# Substitutions in a minibinder against LptC

The target is the LPS export ABC transporter periplasmic protein LptC from Rhodocyclales.

Target sequence: MAVPVDRLYPLIAIAALAAATVWLERVATGENDRPAADVRIEPDFIGAHIRMVSFKEDGRQHYELLADRIIHHPVDDRTEFENPRITYVRQDLPLTIRARHGESIDKGEQVFLTGNVQVFRDAAKEDERMHLDSDSLTLWPKEERAESSDPVAIRQGSTSAHADGMVADNLGGSLLLKGNTRVTIPRSTRNPS

Starting binder: GKTLTIDEDDDEITFDLTDDPGVDAELLLEFFYYYDDGDDYSVINVYFYDDDGNLLRRRIVQN

The predicted pose of the binder on its target:
């Protein structure tokens, strides 16, 4: 039975952590510039084309994270992502979050996204389509919670909203809008429009 | 202070919340999707809360 690729990422992360430990020991003994003359307390792991998958308690896929580049910093156990894309896999309502830069802490418990953050759901039914734009977004991926203290522009179905900040729960099923806020909701289909 | 303006006509409802800087004003949206004998519709609950967390206004909009 083949091991899924997403099961290998924890092993790779453990190996990177072990390599960081050996690297620190080597700095004490190998003053030589073999690794590189300019290497200091730099990142201990750089990966490209990374795919990480999270599973729910029932064993079904919860979300996946893709990134063009990953940089792990051992000193503060921080991981940077270049062009991250996080996709929640629901059978009929996949939702994608992307940004130019991401940073995770606490082994992925929180993810900070910056740079043209976009959230979208491209559903067949218009009422289920969603798009959100902001300069930043903080995620708790396992809790399906997101927050922003930057201006947000949101379209869900035919509803549009703008606010100075927001808290989203249940992948946008609940939106708490903060600050100066404008929400426009079209009326039911019995209206000619 | 904090001002909630509701502007509605036959086609749409607009909620406009304008406040002073540094005053927490919150508008909560809840989205519900219903499937009723081949007709799909959505309901949006709109809640307006004051600074103390008290619910001041609730509107239900069928979309």
């Amino acid at each position: 039975m083949a091991v899924p690729v997403d099961r290998l990422y924890p092993l790779i992360a453990i190996a990177a952590l072990a390599a960081a430990t050996v690297w620190l020991e080597r700095v004490a003994t190998g003053e030589n510039d073999r690794p590189a003359a300019d290497v200091r307390i730099e990142p201990d792991f750089i990966g490209a084309h990374i795919r990480m998958v999270s599973f729910k308690e029932d064993g079904r896929q919860h979300y996946e994270l893709l990134a063009d580049r990953i940089i792990h910093h051992p000193v503060d156990d921080r991981t940077e992502f270049e062009n991250p894309r996080i996709t929640y896999v629901r059978q009929d309502l996949p939702l994608t979050i992307r940004a130019r830069h991401g940073e995770s802490i606490d082994k992925g418990e929180q993810v900070f996204l910056t740079g043209n953050v976009q959230v979208f759901r491209d559903a067949a039914k218009e009422d289920e389509r969603m798009h959100l734009d902001s300069d930043s977004l903080t995620l708790w991926p396992k809790e399906e919670r997101a927050e922003s203290s930057d201006p947000v522009a949101i379209r869900q179905g035919s509803t549009s909203a703008h606010a100075d900040g927001m808290v989203a729960d249940n992948l946008g099923g609940s939106l708490l809008l903060k600050g100066n806020t404008r929400v426009t909701i079209p009326r039911s289909t019995r209206n000619p429009s | 202070g904090k001002t909630l303006t509701i502007d509605e006509d036959d086609d749409e409802i607009t909620f406009d919340l304008t406040d002073d800087p540094g005053v927490d004003a919150e508008l909560l949206l809840e989205f519900f999707y219903y499937y009723d004998d081949g007709d799909d519709y959505s309901v949006i609950n709109v809640y307006f809360y004051d600074d103390d967390g008290n619910l001041l206004r609730r509107r239900i909009v069928q979309n």

All structures and binding changes here are computed predictions, unconfirmed by measurement.

1. Is E12V+F15I+L27F likely to make the binder stickier toward the target? No, likely far less sticky. In the starting parent, binder Glu12 rests against target Thr184, Phe15 against target Val183 and Ile185, and Leu27 against target Thr181 and Val183. Reshaping these side chains may spoil the fit, but the mutant cannot be placed reliably. The parent stays.

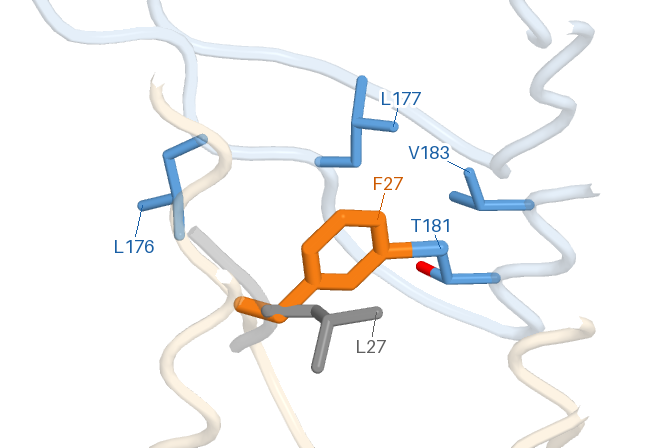
L27F, with the old side chain gray, the new one orange, and target Leu176, Leu177, Thr181 and Val183 blue. Only one of the repeated predictions is pictured each time, with dashes for its possible hydrogen bonds; a bond that most other predictions lack is treated as absent in the text.

2. Is E12F+Y35E+Y49E predicted to strengthen or weaken binding? Predicted to strengthen it, so this mutant becomes the parent. Binder Glu12 meets only target Thr184, whereas Phe12 also covers target Ser158 and Pro186, a surface that plausibly suits an aromatic ring. Binder position 35 trades one glancing contact for others, and position 49 makes no lasting contact. The binder also shifts, so no single substitution can take the credit.

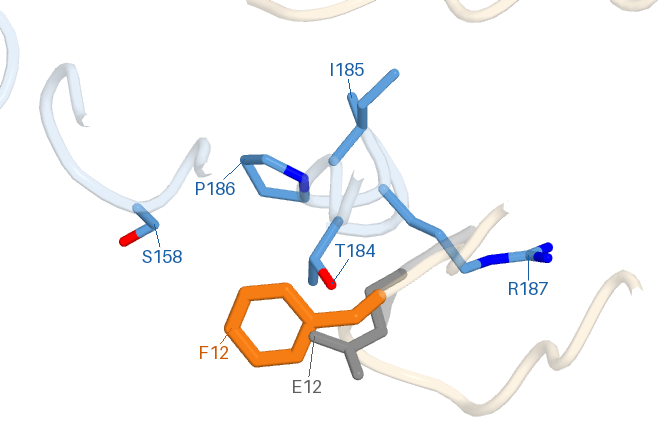
E12F beside target Ser158, Thr184 and Pro186.

3. What does E35V+D36V+V46Q do to predicted affinity? It lowers it sharply, leaving no dependable model of the complex. In the parent, binder Glu35 and Asp36 only graze the target's N-terminus, and Val46 brushes target Ile185. Such light contacts explain little, though polar Gln46 might disturb the binder's own packing.

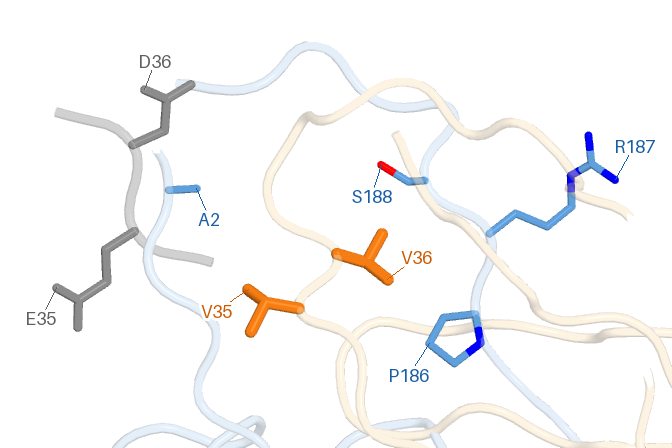
E35V+D36V overlaid on the parent's pose, with target Ala2, Pro186, Arg187 and Ser188.

4. If we swap in D16T+V23S+E30N, does the binder hold on any differently? Yes, it is predicted to hold on better, and this becomes the parent. Binder Asp16's salt bridge with target Arg182 gives way to a hydrogen bond from Thr16. Binder position 23 remains out of steady contact, and position 30 still skims target Gly173 and Ser174. Binder Asp19 gains a backbone hydrogen bond to target Asn180. Threonine's preference for strands may help, though its effect is not isolated.

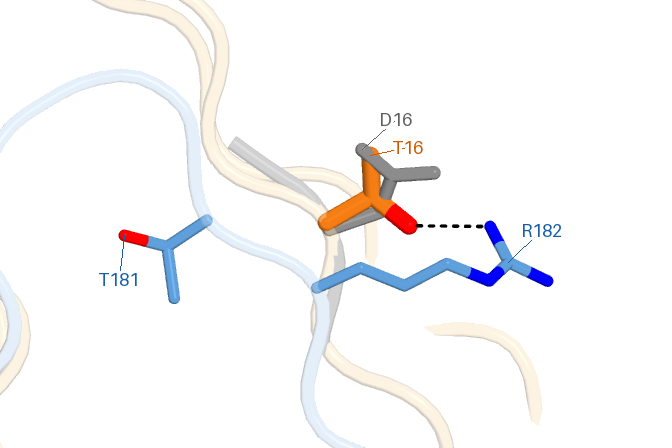
D16T beside target Thr181 and Arg182.

5. Imagine a mutant differing from the parent only by D20T+S42P+R57V. How would its affinity compare? It is predicted to be roughly unchanged, and the parent stays. None of these binder positions steadily contacts the target before or after, which fits the neutral result.

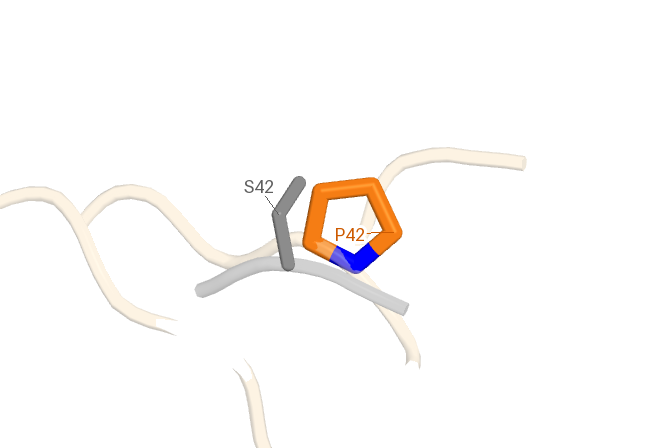
S42P, with no target residue near enough to draw.

6. Is F15L+L28I+F31N likely to make the binder stickier? No, likely much less sticky. Binder position 15 moves its side-chain contact from target Ile185 to Val183, and Asn31 loses Phe31's contact with target Leu175. Both keep their backbone hydrogen bonds, and Ile28 still meets target Leu176. The binder shifts, and its Ile13 also leaves target Ile185, suggesting that strand pairing cannot compensate for poorer hydrophobic packing.

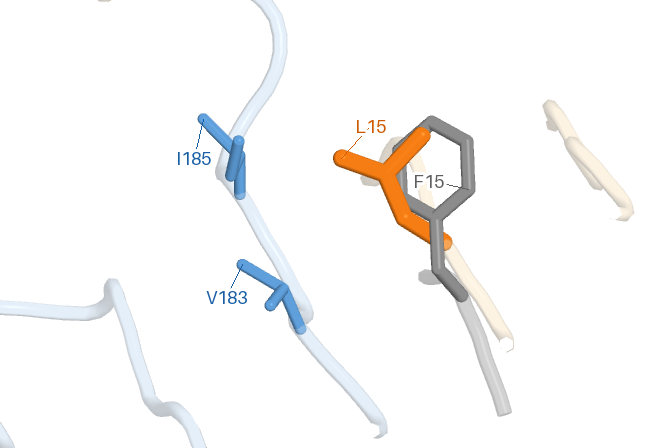
F15L beside target Val183 and Ile185.

7. Is L27W+L29W+N63S predicted to strengthen or weaken binding? Predicted to weaken it greatly, with no trustworthy bound structure. Binder Leu27 and Leu29 pair through the backbone with target Leu177 and Leu175, while Asn63 only grazes target Ser188. Two bulky tryptophans on the same face of a strand may crowd that pairing.

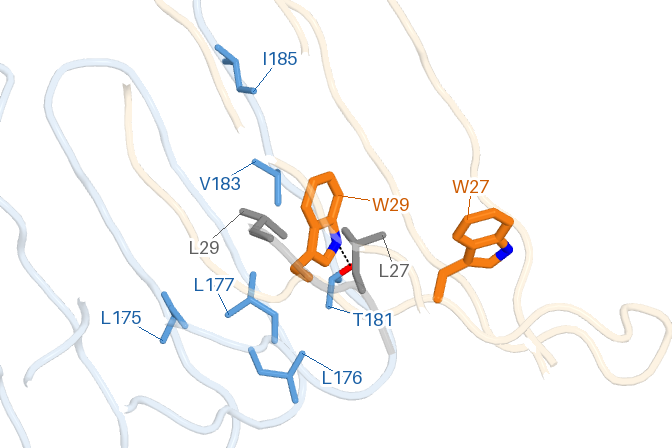
L27W+L29W beside target Leu175, Leu177 and Val183.

8. What does L27I+F31D+Y34F do to predicted affinity? It lowers it severely, and the mutant's placement is uncertain. In the parent, binder Leu27 pairs with target Leu177, Phe31 lies against target Leu175, and Tyr34 against target Ala2 and Pro4. A charged aspartate seems ill suited beside leucine. Mutant 6 also makes position 31 polar, though neither mutant isolates that change.

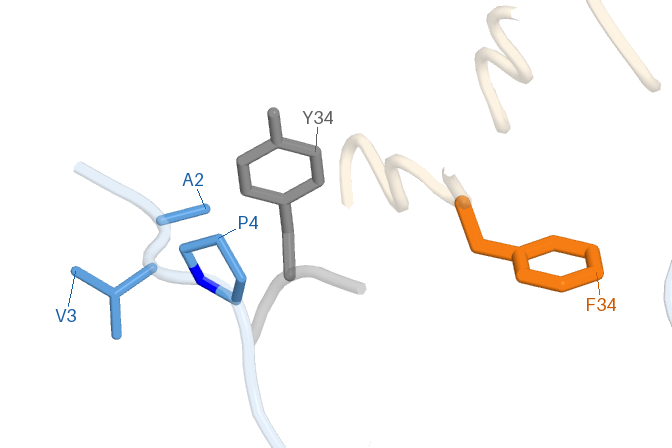
Y34F overlaid on the parent's pose, with target Ala2, Val3 and Pro4.

9. If we swap in T14Q+L17S+L27I, does the binder hold on any differently? Yes, its predicted hold weakens. Binder Gln14 adds a hydrogen bond to target Arg182, and Ile27 reaches target Val183. However, Ser17 lacks Leu17's side-chain contact with target Thr181, and binder Ile13 and Phe15 lose their packing against target Ile185. These losses may outweigh the gains.

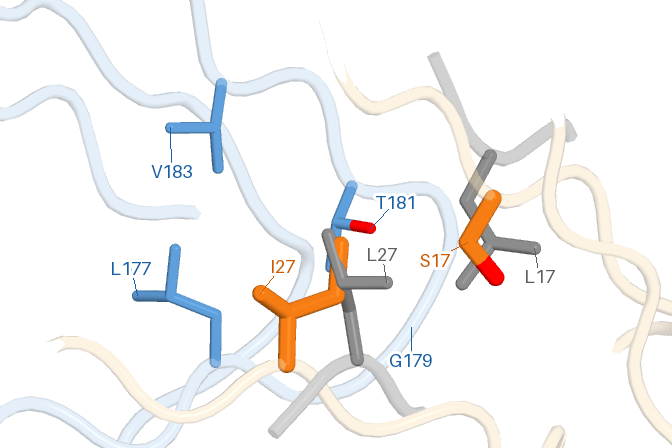
L17S+L27I beside target Leu177, Gly179, Thr181 and Val183.

10. How would a mutant differing from the parent only by L17A+A25G+R58P compare in affinity? Its predicted affinity is far lower, and no reliable arrangement emerges. Binder Leu17 and Ala25 form backbone hydrogen bonds with target Thr181 and Gly179 in the parent. Alanine offers less packing than leucine, glycine adds flexibility, and proline can break a strand. Those costs may swamp any relief from removing binder Arg58's positive charge near target Arg187.

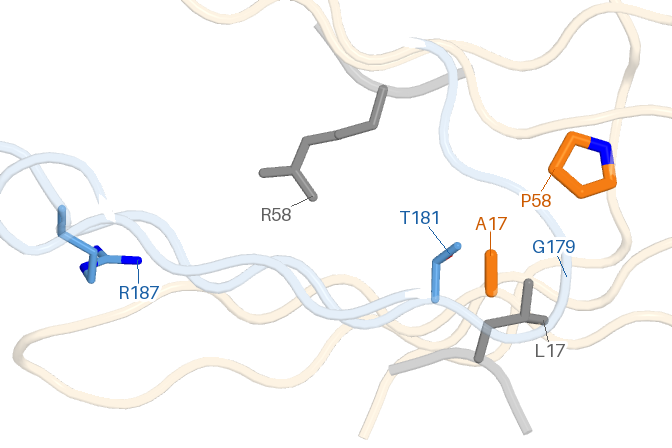
L17A+R58P with target Gly179, Thr181 and Arg187.

11. Is L17Y+E35K+V61E likely to make the binder stickier? No, likely less sticky. Binder Tyr17 keeps the backbone bond to target Thr181 but loses leucine's side-chain contact, and binder Phe15 parts from target Ile185. Binder positions 35 and 61 remain marginal. With smaller and larger replacements both faring poorly, leucine's shape may matter at position 17.

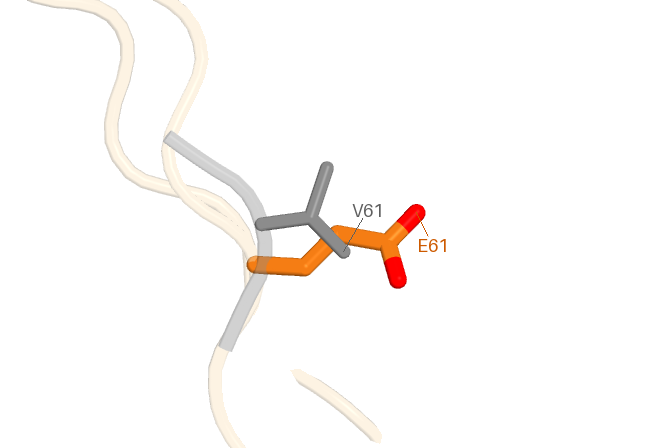
V61E, with no target residue near enough to draw.

12. Is D9W+D11F+F12M predicted to strengthen or weaken binding? Predicted to weaken it drastically, with no credible docked structure. In the parent, binder Asp9 lies near target Arg187 and Asp11 bonds to its backbone. Aromatic replacements remove negative charge near that arginine, while methionine removes the ring covering target Ser158, Thr184 and Pro186. Either loss could contribute.

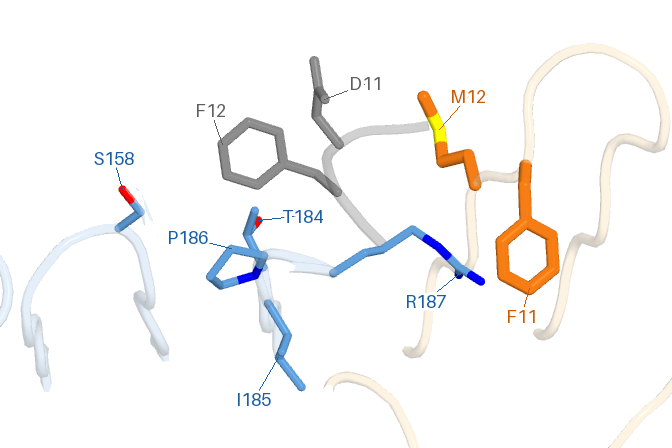
D11F+F12M overlaid on the parent's pose, with target Ser158, Thr184, Pro186 and Arg187.

13. What does L27A+R58L+Q62E do to predicted affinity? It lowers it steeply, and the binding geometry is unresolved. The parent's Leu27 pairs with target Leu177, and its Gln62 hydrogen-bonds to the backbone of target Pro186. Alanine may leave a cavity, and glutamate lacks glutamine's side-chain hydrogen-bond donor. Removing binder Arg58's charge again fails to rescue the combination.

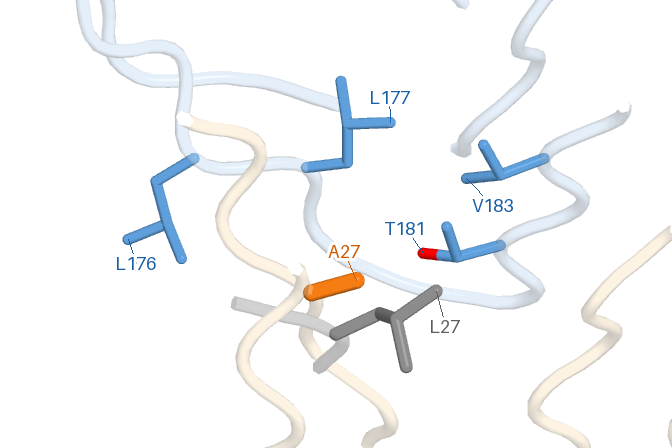
L27A beside target Leu176, Leu177, Thr181 and Val183.

14. If we swap in L17F+A25L+E26L, does the binder hold on any differently? Yes, it is predicted to lose much of its hold. In the parent, binder Leu17, Ala25 and Glu26 meet target Thr181, Gly179 and Leu176, respectively. Extra bulk around this target turn may obstruct pairing, but the mutant's structure is too uncertain to tell.

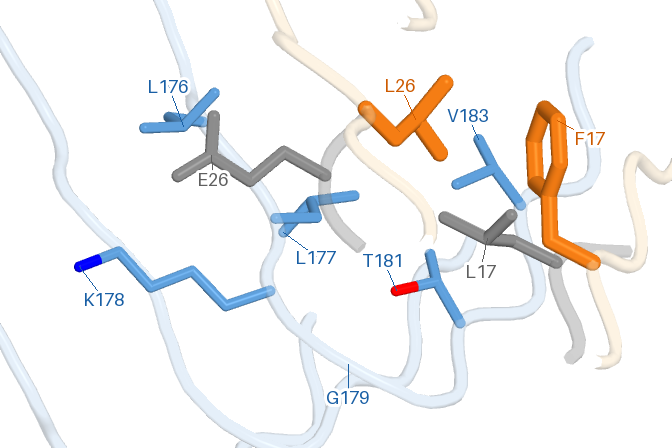
L17F+E26L overlaid on the parent's pose, with target Leu176, Lys178, Gly179 and Thr181.

15. Imagine the parent altered only by D11N+L27F+N63S. How would its affinity compare? It is predicted to be lower. Binder Phe27 gains contacts with target Leu177, Thr181 and Val183, Asn11 keeps the backbone bond to target Arg187, and Ser63 stays peripheral. Yet binder Phe12 and Ile13 lose side-chain contacts with target Ser158 and Ile185, respectively. Those losses, or the missing negative charge at position 11, may outweigh the added packing.

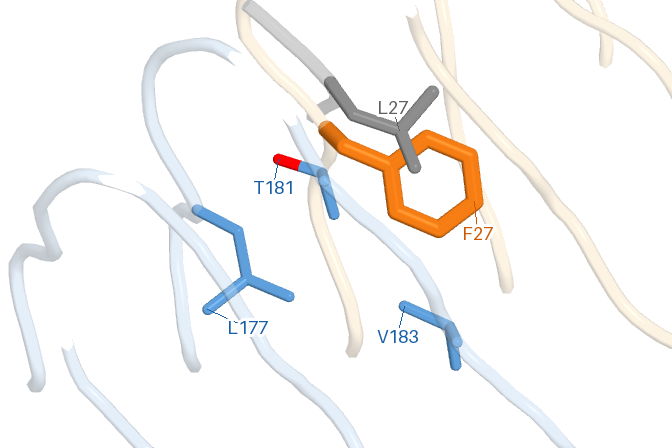
L27F beside target Leu177, Thr181 and Val183.

16. Is D20T+P21D+R57V likely to make the binder stickier? Yes, likely stickier, and it replaces mutant 4 as the parent. None of these positions steadily touches the target, and binder Ile13 even loses packing against target Ile185, so contacts do not explain the gain. The neutral mutant 5 shares D20T+R57V, suggesting that either P21D helps here or S42P cancels a benefit there.

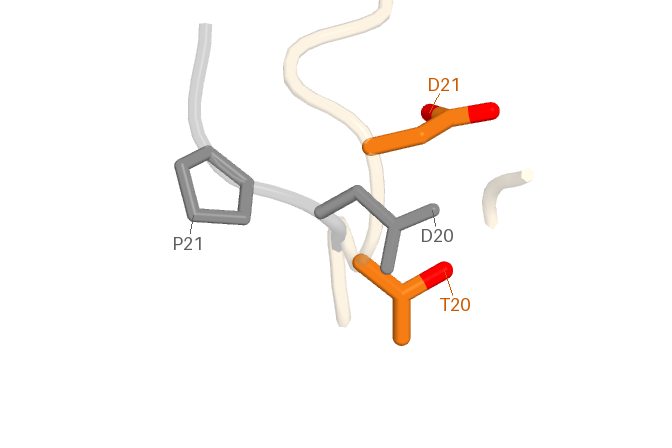
D20T+P21D, with no target residue near enough to draw.

17. Is F15W+E35M+I44R predicted to strengthen or weaken binding? Predicted to weaken it greatly, with no convincing placement. The parent's Phe15 and Ile44 both lean on target Ile185, whereas its Glu35 merely brushes target Val3. A larger ring and a charged arginine probably fit poorly around that hydrophobic isoleucine.

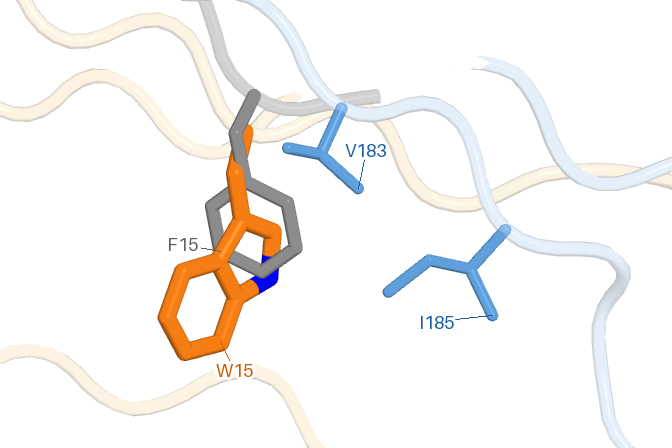
F15W beside target Val183 and Ile185.

18. What does D11W+I60P+N63E do to predicted affinity? It lowers it. Binder Trp11 keeps the backbone bond to target Arg187, and Pro60 retains contact with target Ile185 while adding a backbone bond to target Ser188. Binder Glu63 has no lasting contact, and Gln62 loses its bond to target Pro186. That loss or the removal of Asp11's charge may be responsible.

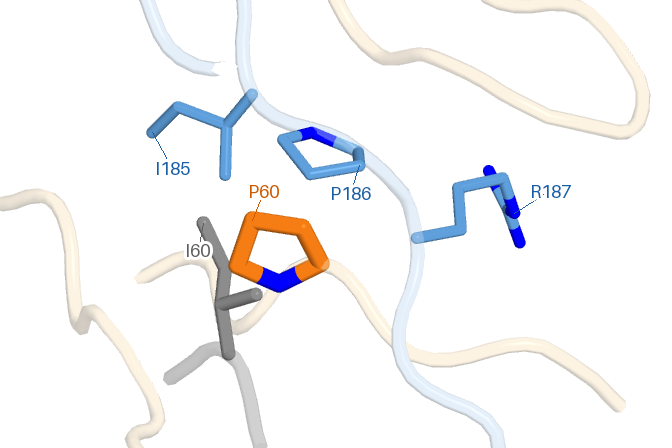
I60P beside target Ile185, Pro186 and Arg187.

The best design is mutant 16, which carries E12F+D16T+D20T+P21D+V23S+E30N+Y35E+Y49E+R57V. It is predicted to bind far better than the start, with a confidently modelled interface.

Final binder: GKTLTIDEDDDFITFTLTDTDGSDAELLLNFFYYEDDGDDYSVINVYFEDDDGNLLVRRIVQN

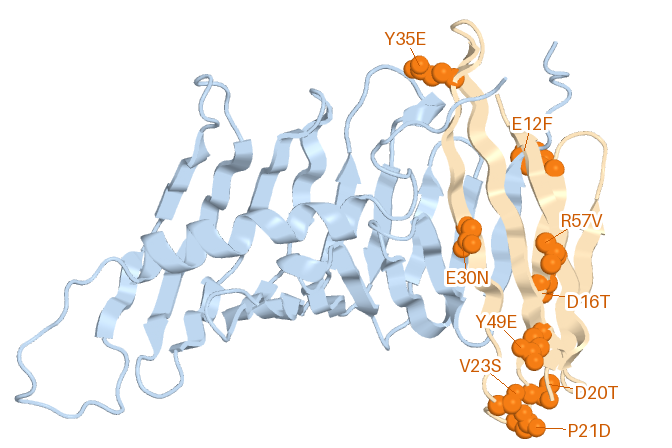
The whole final complex, with the target pale blue, the binder pale orange, and side chains that differ from the start as orange spheres.

The predictions favor a binder that pairs backbones with two target stretches: binder residues 11 to 17 along target Arg187 to Thr181, and binder residues 25 to 31 along target Gly179 to Gly173. Side-chain preferences are inferences, since every mutant combines substitutions. The favored hydrophobic set is an aromatic ring at binder position 12 over target Thr184 and Pro186, binder Phe15, Ile44 and Ile60 around target Ile185, leucines at binder positions 17, 27 and 29, and phenylalanine at 31. The favored polar set is binder Thr14 and Thr16 facing target Thr184 and Arg182, with acidic binder residues 8, 9 and 11 near target Arg187.

The predictions argue against resizing binder residues 15, 17 and 27, putting polar or charged groups at 31 or 44, and stripping negative charge from the loop near target Arg187. Extra contacts are no guarantee of better predicted binding, especially when others are lost in exchange.